# Fitting a minibinder to a transketolase C-terminal domain

The site posed a problem of mixed chemistry. A helix with exposed aliphatic side chains lay beside a strand and loops bearing polar and charged groups, so a binder had to cover nonpolar surface while satisfying the hydrogen-bonding groups next to it. The target was a transketolase C-terminal domain-containing protein from a Treponema endosymbiont of Eucomonympha sp., and the binder was a helical miniprotein of 72 residues.

Target sequence: MYHESHPFSVGKSIEIKPCRDIAIFSMGSILPEVVSAALKLQERHINARVINVHTLKPIDKEAVIKAASETRILFSVEEHTVFGGLGGIIAEILAETGAGVKLKRIGLPDSFAAGYGSVQDVRRMNCLDSDSIFTVIYKSIEGEI

Starting binder: SSEAELEREYRDALDILRAIKAMGPKISPDLAARFLANNFPGAVERFRERYAEAADSPLLREIVDKYIRLAQ

Modelled complex:
């Protein structure tokens, strides 16, 4: 039966999640930017779990539910409009399970992506580079305190 | 279950390791190893068993070696 989440355990077998622990779901070729942001967060003593999503159908529902139980804020990052993609599917799972965790979606606006140039240039213009991802996440955590 | 969760944890950690490799030579091996140890403590045995798959460059060998030591 169930559920293996315990607030107490002998030794170090279960880590009690601090209020700064977060989870970041990433899909597509943006993963290096997400990992770079997570390493910057680690330098600020914020433990960010990064989950790479390979498919939306089927999505790993268990990973979403587990992250929701272990963290205070979930993030999704995608080089796609946040509507109908990774962030949308995560939002549906959270709604269906009644999880009380906040989701911040990072992606392209529903309008067209801004900018012209290299992949890195377009990412910067749309706030999908590692520094921008770090800043959005860091500000979201500060607002949660 | 437990074996499926550990396999998933290993695959997630391997994805992260590949992303670190793709970022190039500016990555601190100590920082990367601490990140893996903090986030994937359950994957250590699979990294030992599948070392050649995981540690396929000098950078990744250094990171994986440090990660395994930290997680002990």
């Amino acid at each position: 039966m169930y559920h293996e989440s315990h607030p107490f355990s002998v030794g170090k077998s279960i880590e009690i999640k601090p209020c700064r622990d977060i989870a970041i779901f990433s899909m597509g070729s943006i993963l290096p930017e997400v990992v770079s942001a997570a390493l910057k967060l680690q330098e600020r003593h914020i433990n960010a779990r990064v989950i790479n999503v390979h498919t939306l159908k089927p999505i790993d529902k268990e990973a979403v539910i587990k992250a929701a139980s272990e963290t205070r804020i979930l993030f999704s990052v995608e080089e796609h409009t946040v509507f109908g993609g990774l962030g949308g599917i995560i939002a549906e799972i959270l709604a269906e399970t009644g999880a009380g965790v906040k989701l911040k979606r990072i992606g392209l606006p529903d309008s067209f992506a801004a900018g012209y140039g290299s992949v890195q240039d377009v990412r910067r213009m749309n706030c999908l580079d590692s520094d921008s991802i770090f800043t959005v996440i860091y500000k979201s955590i500060e607002g949660e305190i | 279950s437990s074996e499926a969760e550990l396999e998933r944890e290993y695959r997630d950690a391997l994805d992260i390791l590949r992303a670190i490799k793709a970022m190039g030579p500016k990555i601190s091996p100590d920082l990367a190893a601490r990140f893996l140890a903090n986030n994937f403590p359950g994957a250590v045995e699979r990294f030992r068993e599948r070392y050649a798959e995981a540690a396929d460059s000098p950078l990744l060998r250094e990171i994986v070696d440090k990660y395994i030591r930290l997680a002990q």

All structures and binding outcomes here were computed, not measured.

In the starting model, binder helix 1 laid I16, A19 and M23 against a target patch formed by L31, P32, V35, S36 and V50. Binder D15 hydrogen-bonded to target N52 and H54, and binder R8 formed a salt bridge with target D60. From helix 2, binder L31 and F35 covered the surface around target L39 and Q42, while binder N39 rested on target R49. Each step mutated the binder and was compared with the current lead, initially this design.

## Step 1: L31F, N38Q, N39A

Bearing L31F, N38Q and N39A, the binder was predicted to bind much less strongly. No reliable pose emerged, so the new contacts were unknown. Binder L31 had packed against target L39, Q42 and E43, binder N39 had met target R49, and binder N38 had been marginal. A bulky ring or the shortening to alanine could have been responsible. The lead was unchanged.

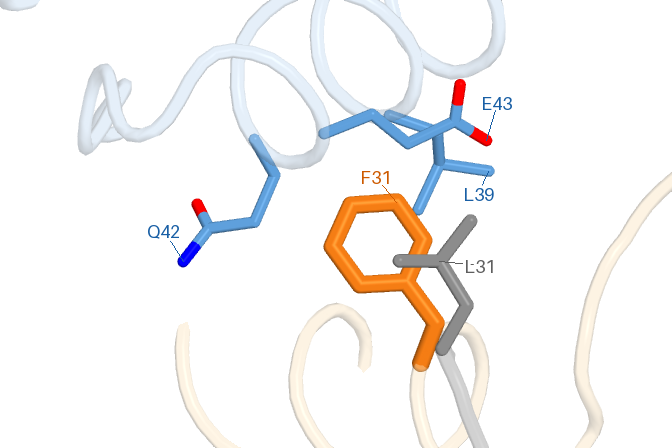
L31F near target L39, Q42 and E43, with the old side chain in gray, the new one in orange and target residues in blue. In every panel, a dashed line is a polar contact in that particular model; some don't hold up in repeat predictions, and the text doesn't count them.

## Step 2: A19Y, M23L, R34H

With A19Y, M23L and R34H, the binder was expected to bind less tightly, and the set was dropped. Its pose was again uncertain. Binder A19 and M23 had shared target P32 and V35, while binder R34 only grazed target Q42. Crowding by tyrosine was plausible but untested on its own.

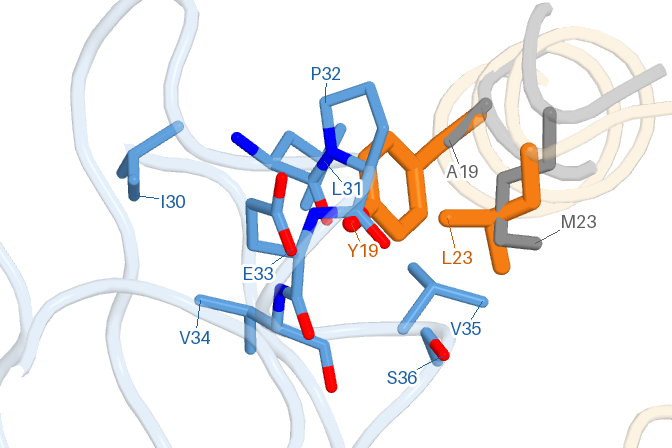
A19Y and M23L, overlaid on the earlier design's pose, beside target residues I30 through S36.

## Step 3: N39Q

N39Q, when placed in the current lead, shifted predicted binding very favorably. Glutamine kept the packing on target R49 and added a hydrogen bond to the backbone of target V50. Binder I20 also gained contact with target V35. The extra methylene probably let the amide reach a strand backbone that asparagine could not. This variant became the current lead.

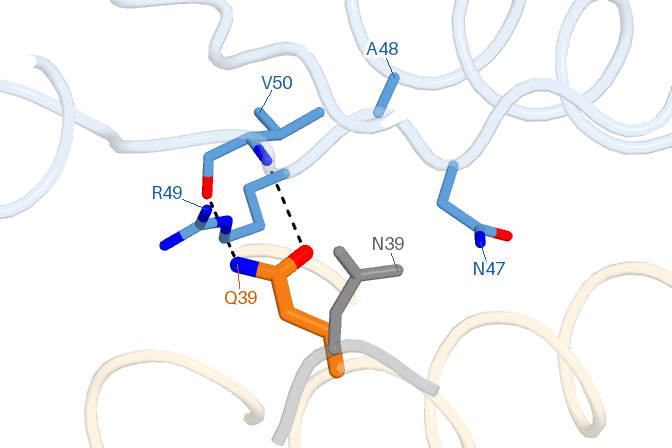
N39Q beside target N47, A48, R49 and V50.

## Step 4: A19L

Applied to the current lead, A19L strongly disfavored modelled binding and was discarded. Alanine had packed on target L31, P32 and V35, but leucine missed V35. Binder I16 also lost target V35, and binder D15 lost its hydrogen bonds to target N52 and H54. The larger side chain seemed to prop helix 1 away from the surface.

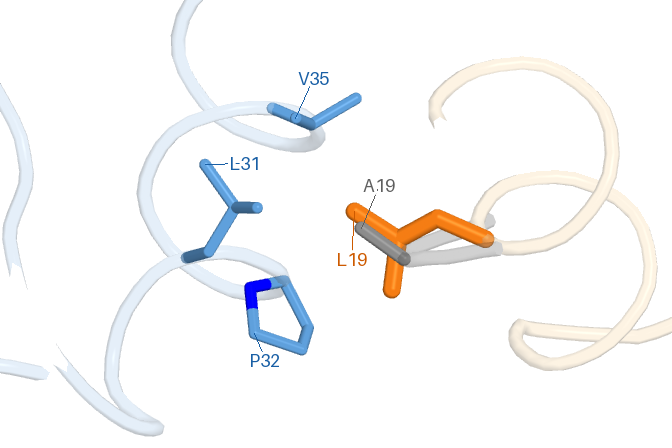
A19L beside target L31, P32 and V35.

## Step 5: L31T

Bearing L31T, the binder was predicted to bind less strongly, so leucine stayed. Threonine kept contact with target L39 and the backbone hydrogen bond to target Q42, but stopped packing on Q42 and E43. Binder F35 and Q39 both lost their contacts with target V50, suggesting that the shorter, more polar residue seated helix 2 less well.

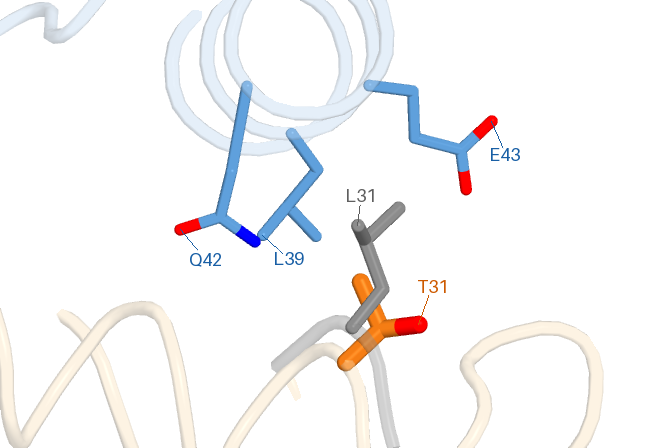
L31T beside target L39, Q42 and E43.

## Step 6: I16V

With I16V, the binder was expected to bind far less tightly. Isoleucine had spanned target V35 and V50, whereas valine reached only V35. That one carbon apparently mattered because it linked the target's helix and strand through nonpolar packing. Isoleucine was retained.

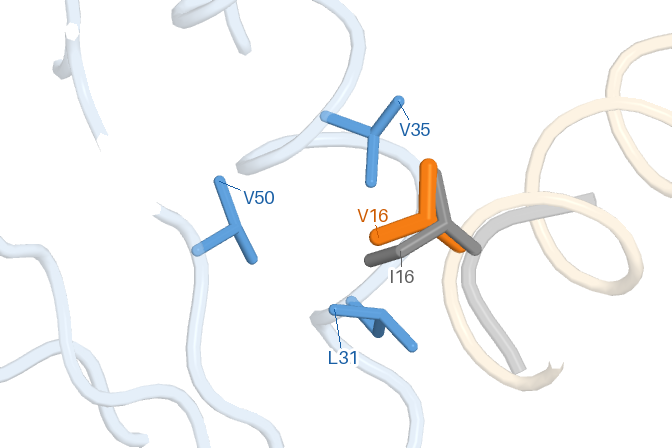
I16V beside target L31, V35 and V50.

## Step 7: R8K, L31I, Q39T

R8K, L31I and Q39T together shifted predicted binding very unfavorably and were rejected. Lysine preserved the salt bridge to target D60. Isoleucine kept the backbone bond to target Q42 and contact with E43, but no longer packed on L39 or Q42. Threonine only brushed target R49 and missed the V50 backbone. The helix 2 losses were the likelier cause, though their shares were unknown.

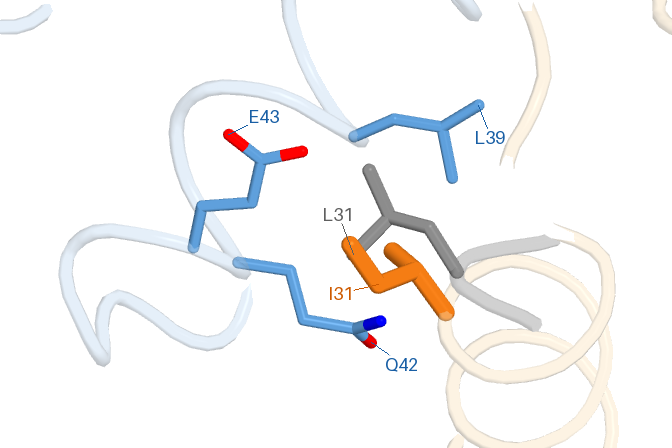
L31I beside target L39, Q42 and E43.

## Step 8: A19S, L31Q, Q39M

Applied together, A19S, L31Q and Q39M strongly disfavored computed binding, and the lead stood. The complex could not be modelled with confidence. Chemically, the set put polar groups at two binder packing positions and removed the amide that had bonded to target V50. Any of these could have contributed.

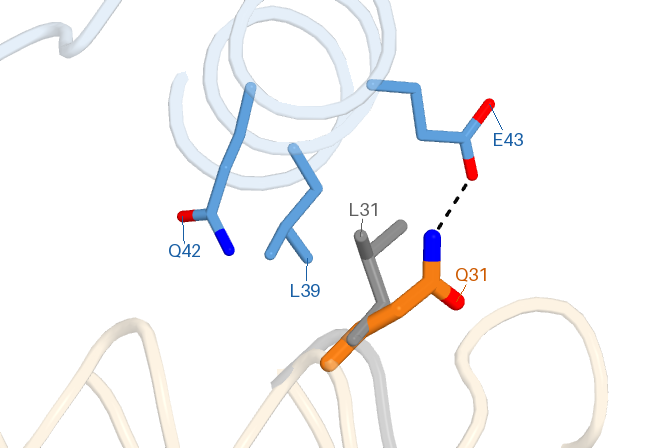
L31Q near target L39, Q42 and E43.

## Step 9: I16F

Bearing I16F, the binder was predicted to bind much less strongly. The ring packed on target L31 and V35 instead of V35 and V50, and the pose shifted. Binder M23 gained target S29 and L31, but binder A19 lost target L31 and P32, and binder D15 lost its bond to target N52. Extra bulk seemed to displace helix 1, and the mutation was dropped.

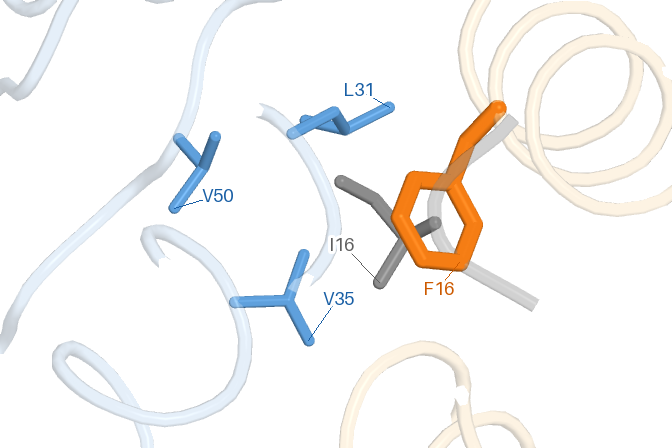
I16F beside target L31, V35 and V50.

## Step 10: A22E, I27V, E45R

With A22E, I27V and E45R, the binder was expected to bind more tightly. Glutamate packed on target P32, which alanine had scarcely reached, perhaps using its methylenes against the proline ring. Valine in the binder's loop largely gave up contact with target L39, and position 45 made no lasting target contact before or after. No mutation could be credited individually, and all three entered the current lead.

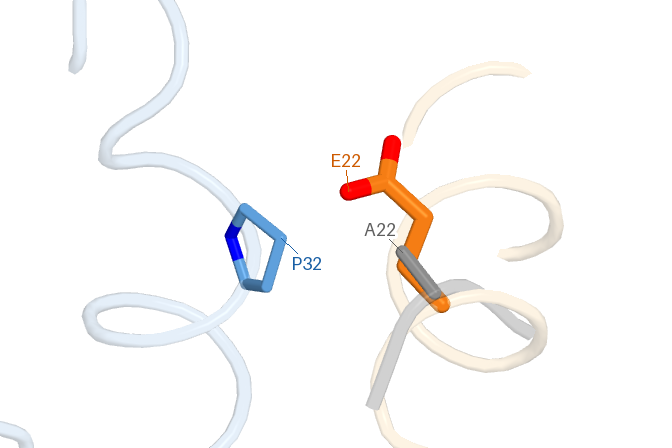
A22E beside target P32.

## Step 11: D30E

D30E, when placed in the current lead, left predicted binding about where it was. Neither acid made a stable target contact from this helix 2 position, and the charge was conserved. The mutation was not kept.

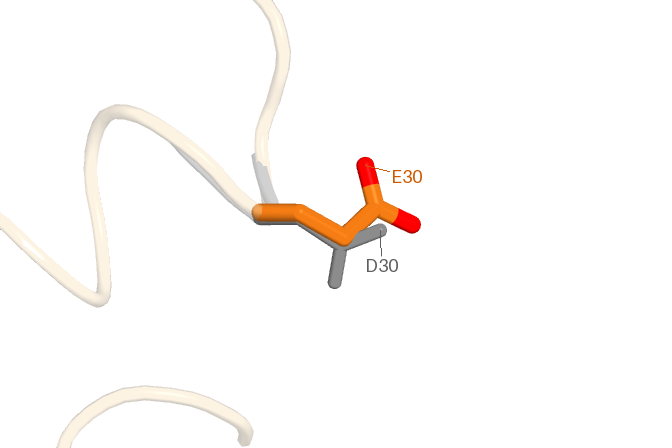
D30E, with no target residue close enough to draw.

## Step 12: R8V, I16V, A19L

Applied to the current lead, R8V, I16V and A19L strongly disfavored modelled binding and were discarded. Binder R8 had only grazed target D60 in this lead, and valine made no lasting contact. Binder V16 again missed target V50, binder L19 missed target V35, and binder D15 lost its hydrogen bonds. Shrinking position 16 evidently did not compensate for enlarging position 19.

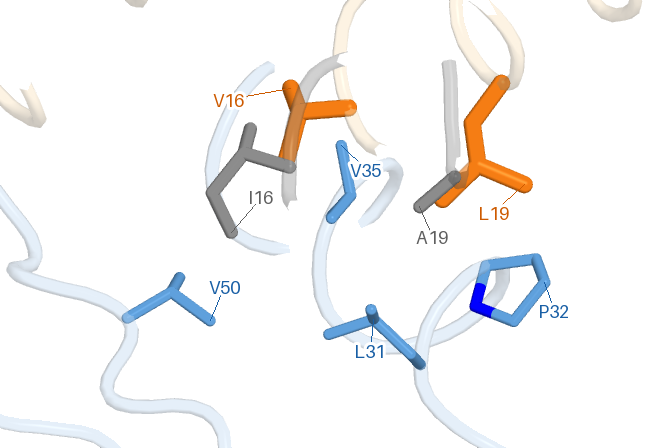
A19L and I16V beside target L31, P32, V35 and V50.

## Step 13: Q39K, L70Y, A71V

Bearing Q39K, L70Y and A71V, the binder was predicted to bind much less strongly. Lysine left target R49 and V50 and hydrogen-bonded to target N47 instead, possibly repelled by the arginine. Binder F35 lost its contact with target V50 and its backbone bond to Q42. The helix 4 mutations lay off the interface, making lysine the main suspect. None was kept.

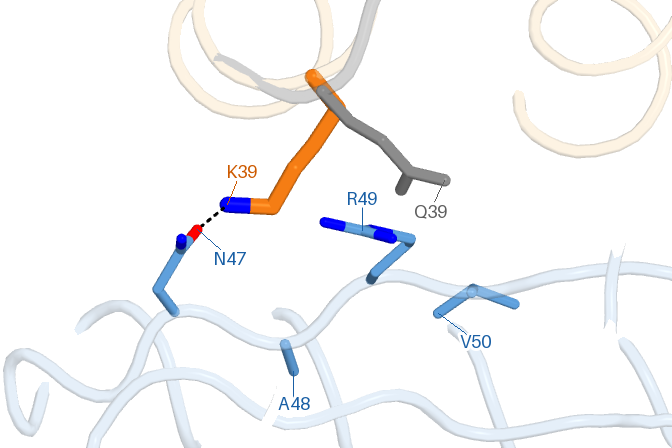
Q39K beside target N47, A48, R49 and V50.

## Step 14: L31N, F35V, A71K

With L31N, F35V and A71K, the binder was expected to bind far less tightly. Asparagine bonded to the backbone of target L39 and touched Q42, but lost leucine's broader packing. Valine kept target L39 and Q42 while losing A38, V50 and the backbone bond to Q42. Position 71 stayed off the interface. Reduced nonpolar coverage was a likely cause, and the lead stood.

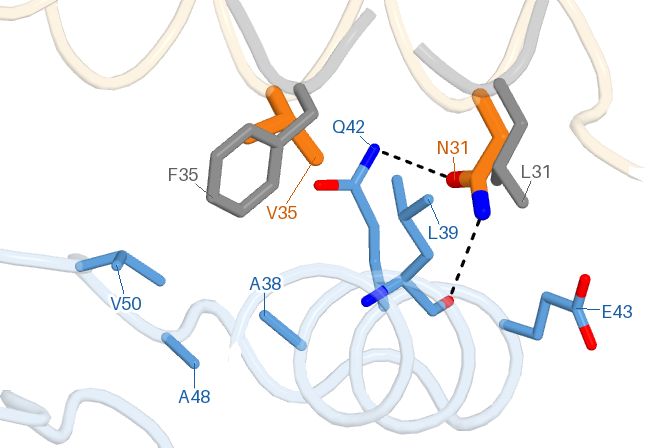
F35V and L31N beside target A38, L39, Q42, E43, A48 and V50.

## Step 15: V44A

V44A, when placed in the current lead, left computed binding essentially unchanged. This helix 3 position had no persistent target contact with either side chain, so trimming it removed no interface packing. The lead kept valine.

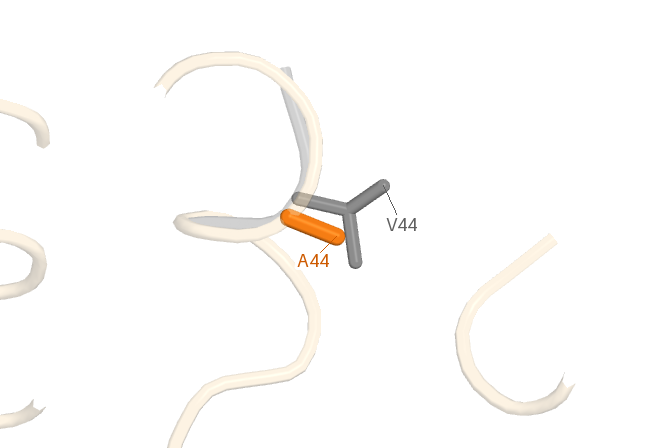
V44A, with no target residue within drawing range.

## Step 16: I16F, F35S, A71I

Applied together, I16F, F35S and A71I strongly disfavored predicted binding and were rejected. This time binder F16 reached target V35, L39 and V50, perhaps using space vacated by the other ring. Serine, however, only skimmed target L39 and Q42. Binder M23 lost target P32, and binder L31 lost its backbone bond to target Q42. Position 71 remained uninvolved. A ring on helix 1 apparently could not replace the one on helix 2.

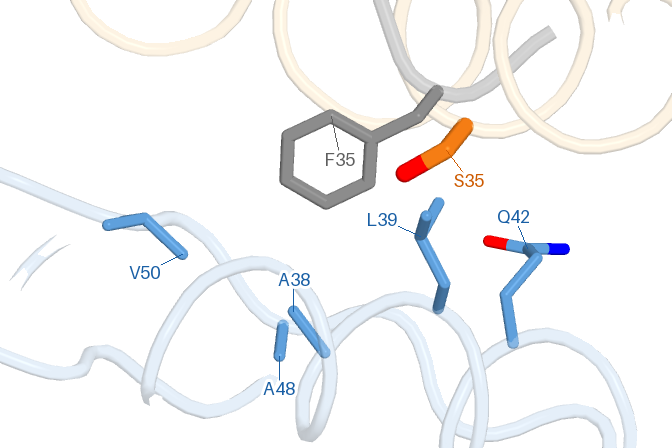
F35S beside target A38, L39, Q42, A48 and V50.

## Step 17: I16A, A19H, R34M

Bearing I16A, A19H and R34M, the binder was predicted to bind much less strongly, and the set was dropped. No trustworthy pose was obtained. Lost reach at binder position 16 and crowding at 19 would fit earlier steps, but neither could be confirmed, nor could any effect at the peripheral position 34.

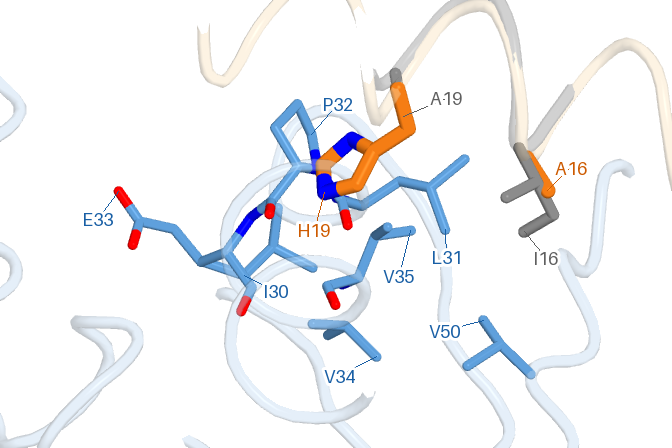
A19H and I16A, overlaid on the earlier design's pose, beside target I30 through V35 and V50.

## Step 18: L31V, R34I, L70I

With L31V, R34I and L70I, the binder was expected to bind about as tightly. Valine kept target L39, E43 and the backbone bond to Q42, but stopped packing on Q42. Binder I34 now packed there, which arginine had hardly done, and may have compensated. Position 70 stayed off the interface. The set was not carried forward.

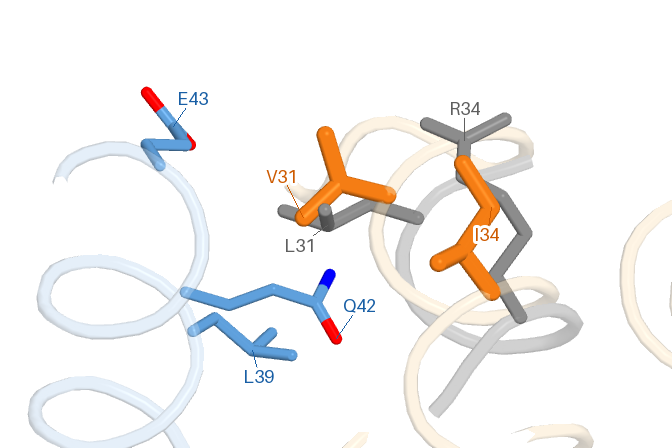
L31V and R34I beside target L39, Q42 and E43.

## Step 19: A52P

A52P, when placed in the current lead, left predicted binding roughly where it was. Neither residue held a target contact from helix 3. Although proline can distort a helix and binder I20 lost target V35, no clear penalty followed. The lead kept alanine.

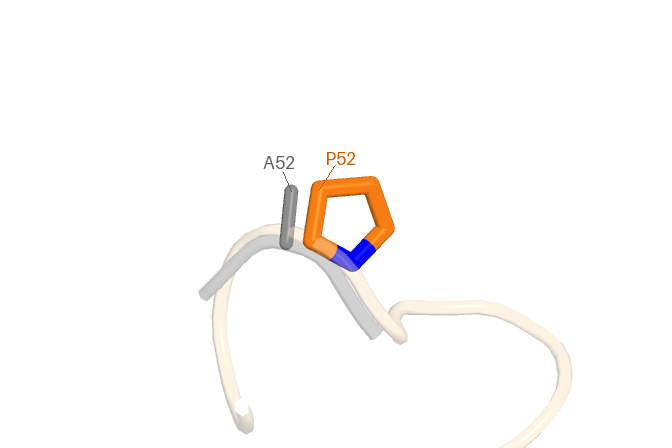
A52P, with no target residue near enough to show.

## The final design

The best design came from step 10 and carried A22E, I27V, N39Q and E45R. It was predicted to bind far better than the starting binder, with a confidently modelled interface.

Final binder: SSEAELEREYRDALDILRAIKEMGPKVSPDLAARFLANQFPGAVRRFRERYAEAADSPLLREIVDKYIRLAQ

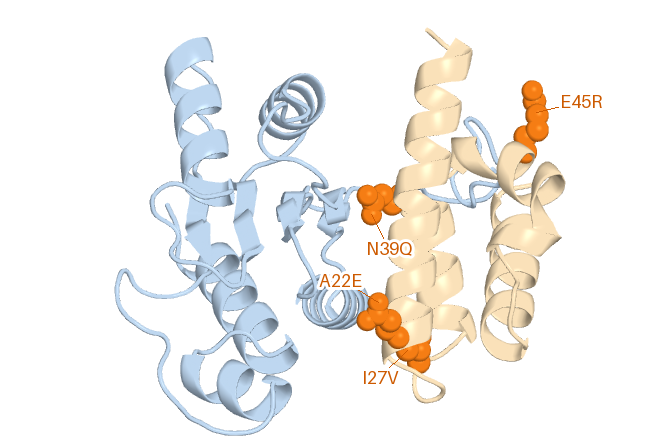
The whole final complex, with the target in pale blue, the binder in pale orange and side chains that differ from the start as orange spheres.

## What this target wants from a binder

On helix 1, the predictions favored a close nonpolar fit around target P32 and V35. Binder position 16 suited isoleucine, which also reached target V50, while valine fell short and phenylalanine alone shifted the pose. Position 19 suited alanine, apparently letting binder D15 stay bonded to target N52 and H54. Binder I20, E22 and M23 completed this face, though their individual contributions were not isolated.

On helix 2, the predictions favored leucine at 31 and phenylalanine at 35 over target L39 and Q42. Valine at 31 was tolerated in a set that included I34, and smaller residues at 35 were tried only in combinations that fared badly. The clearest predicted gain came from glutamine at 39, whose neutral amide reached the backbone of target V50.

The models argued against bulk at binder position 19, a change of size at 16, polar residues at 31, and loss of the ring at 35 or the glutamine at 39. Single mutations off the interface, at 30, 44 and 52, made little predicted difference.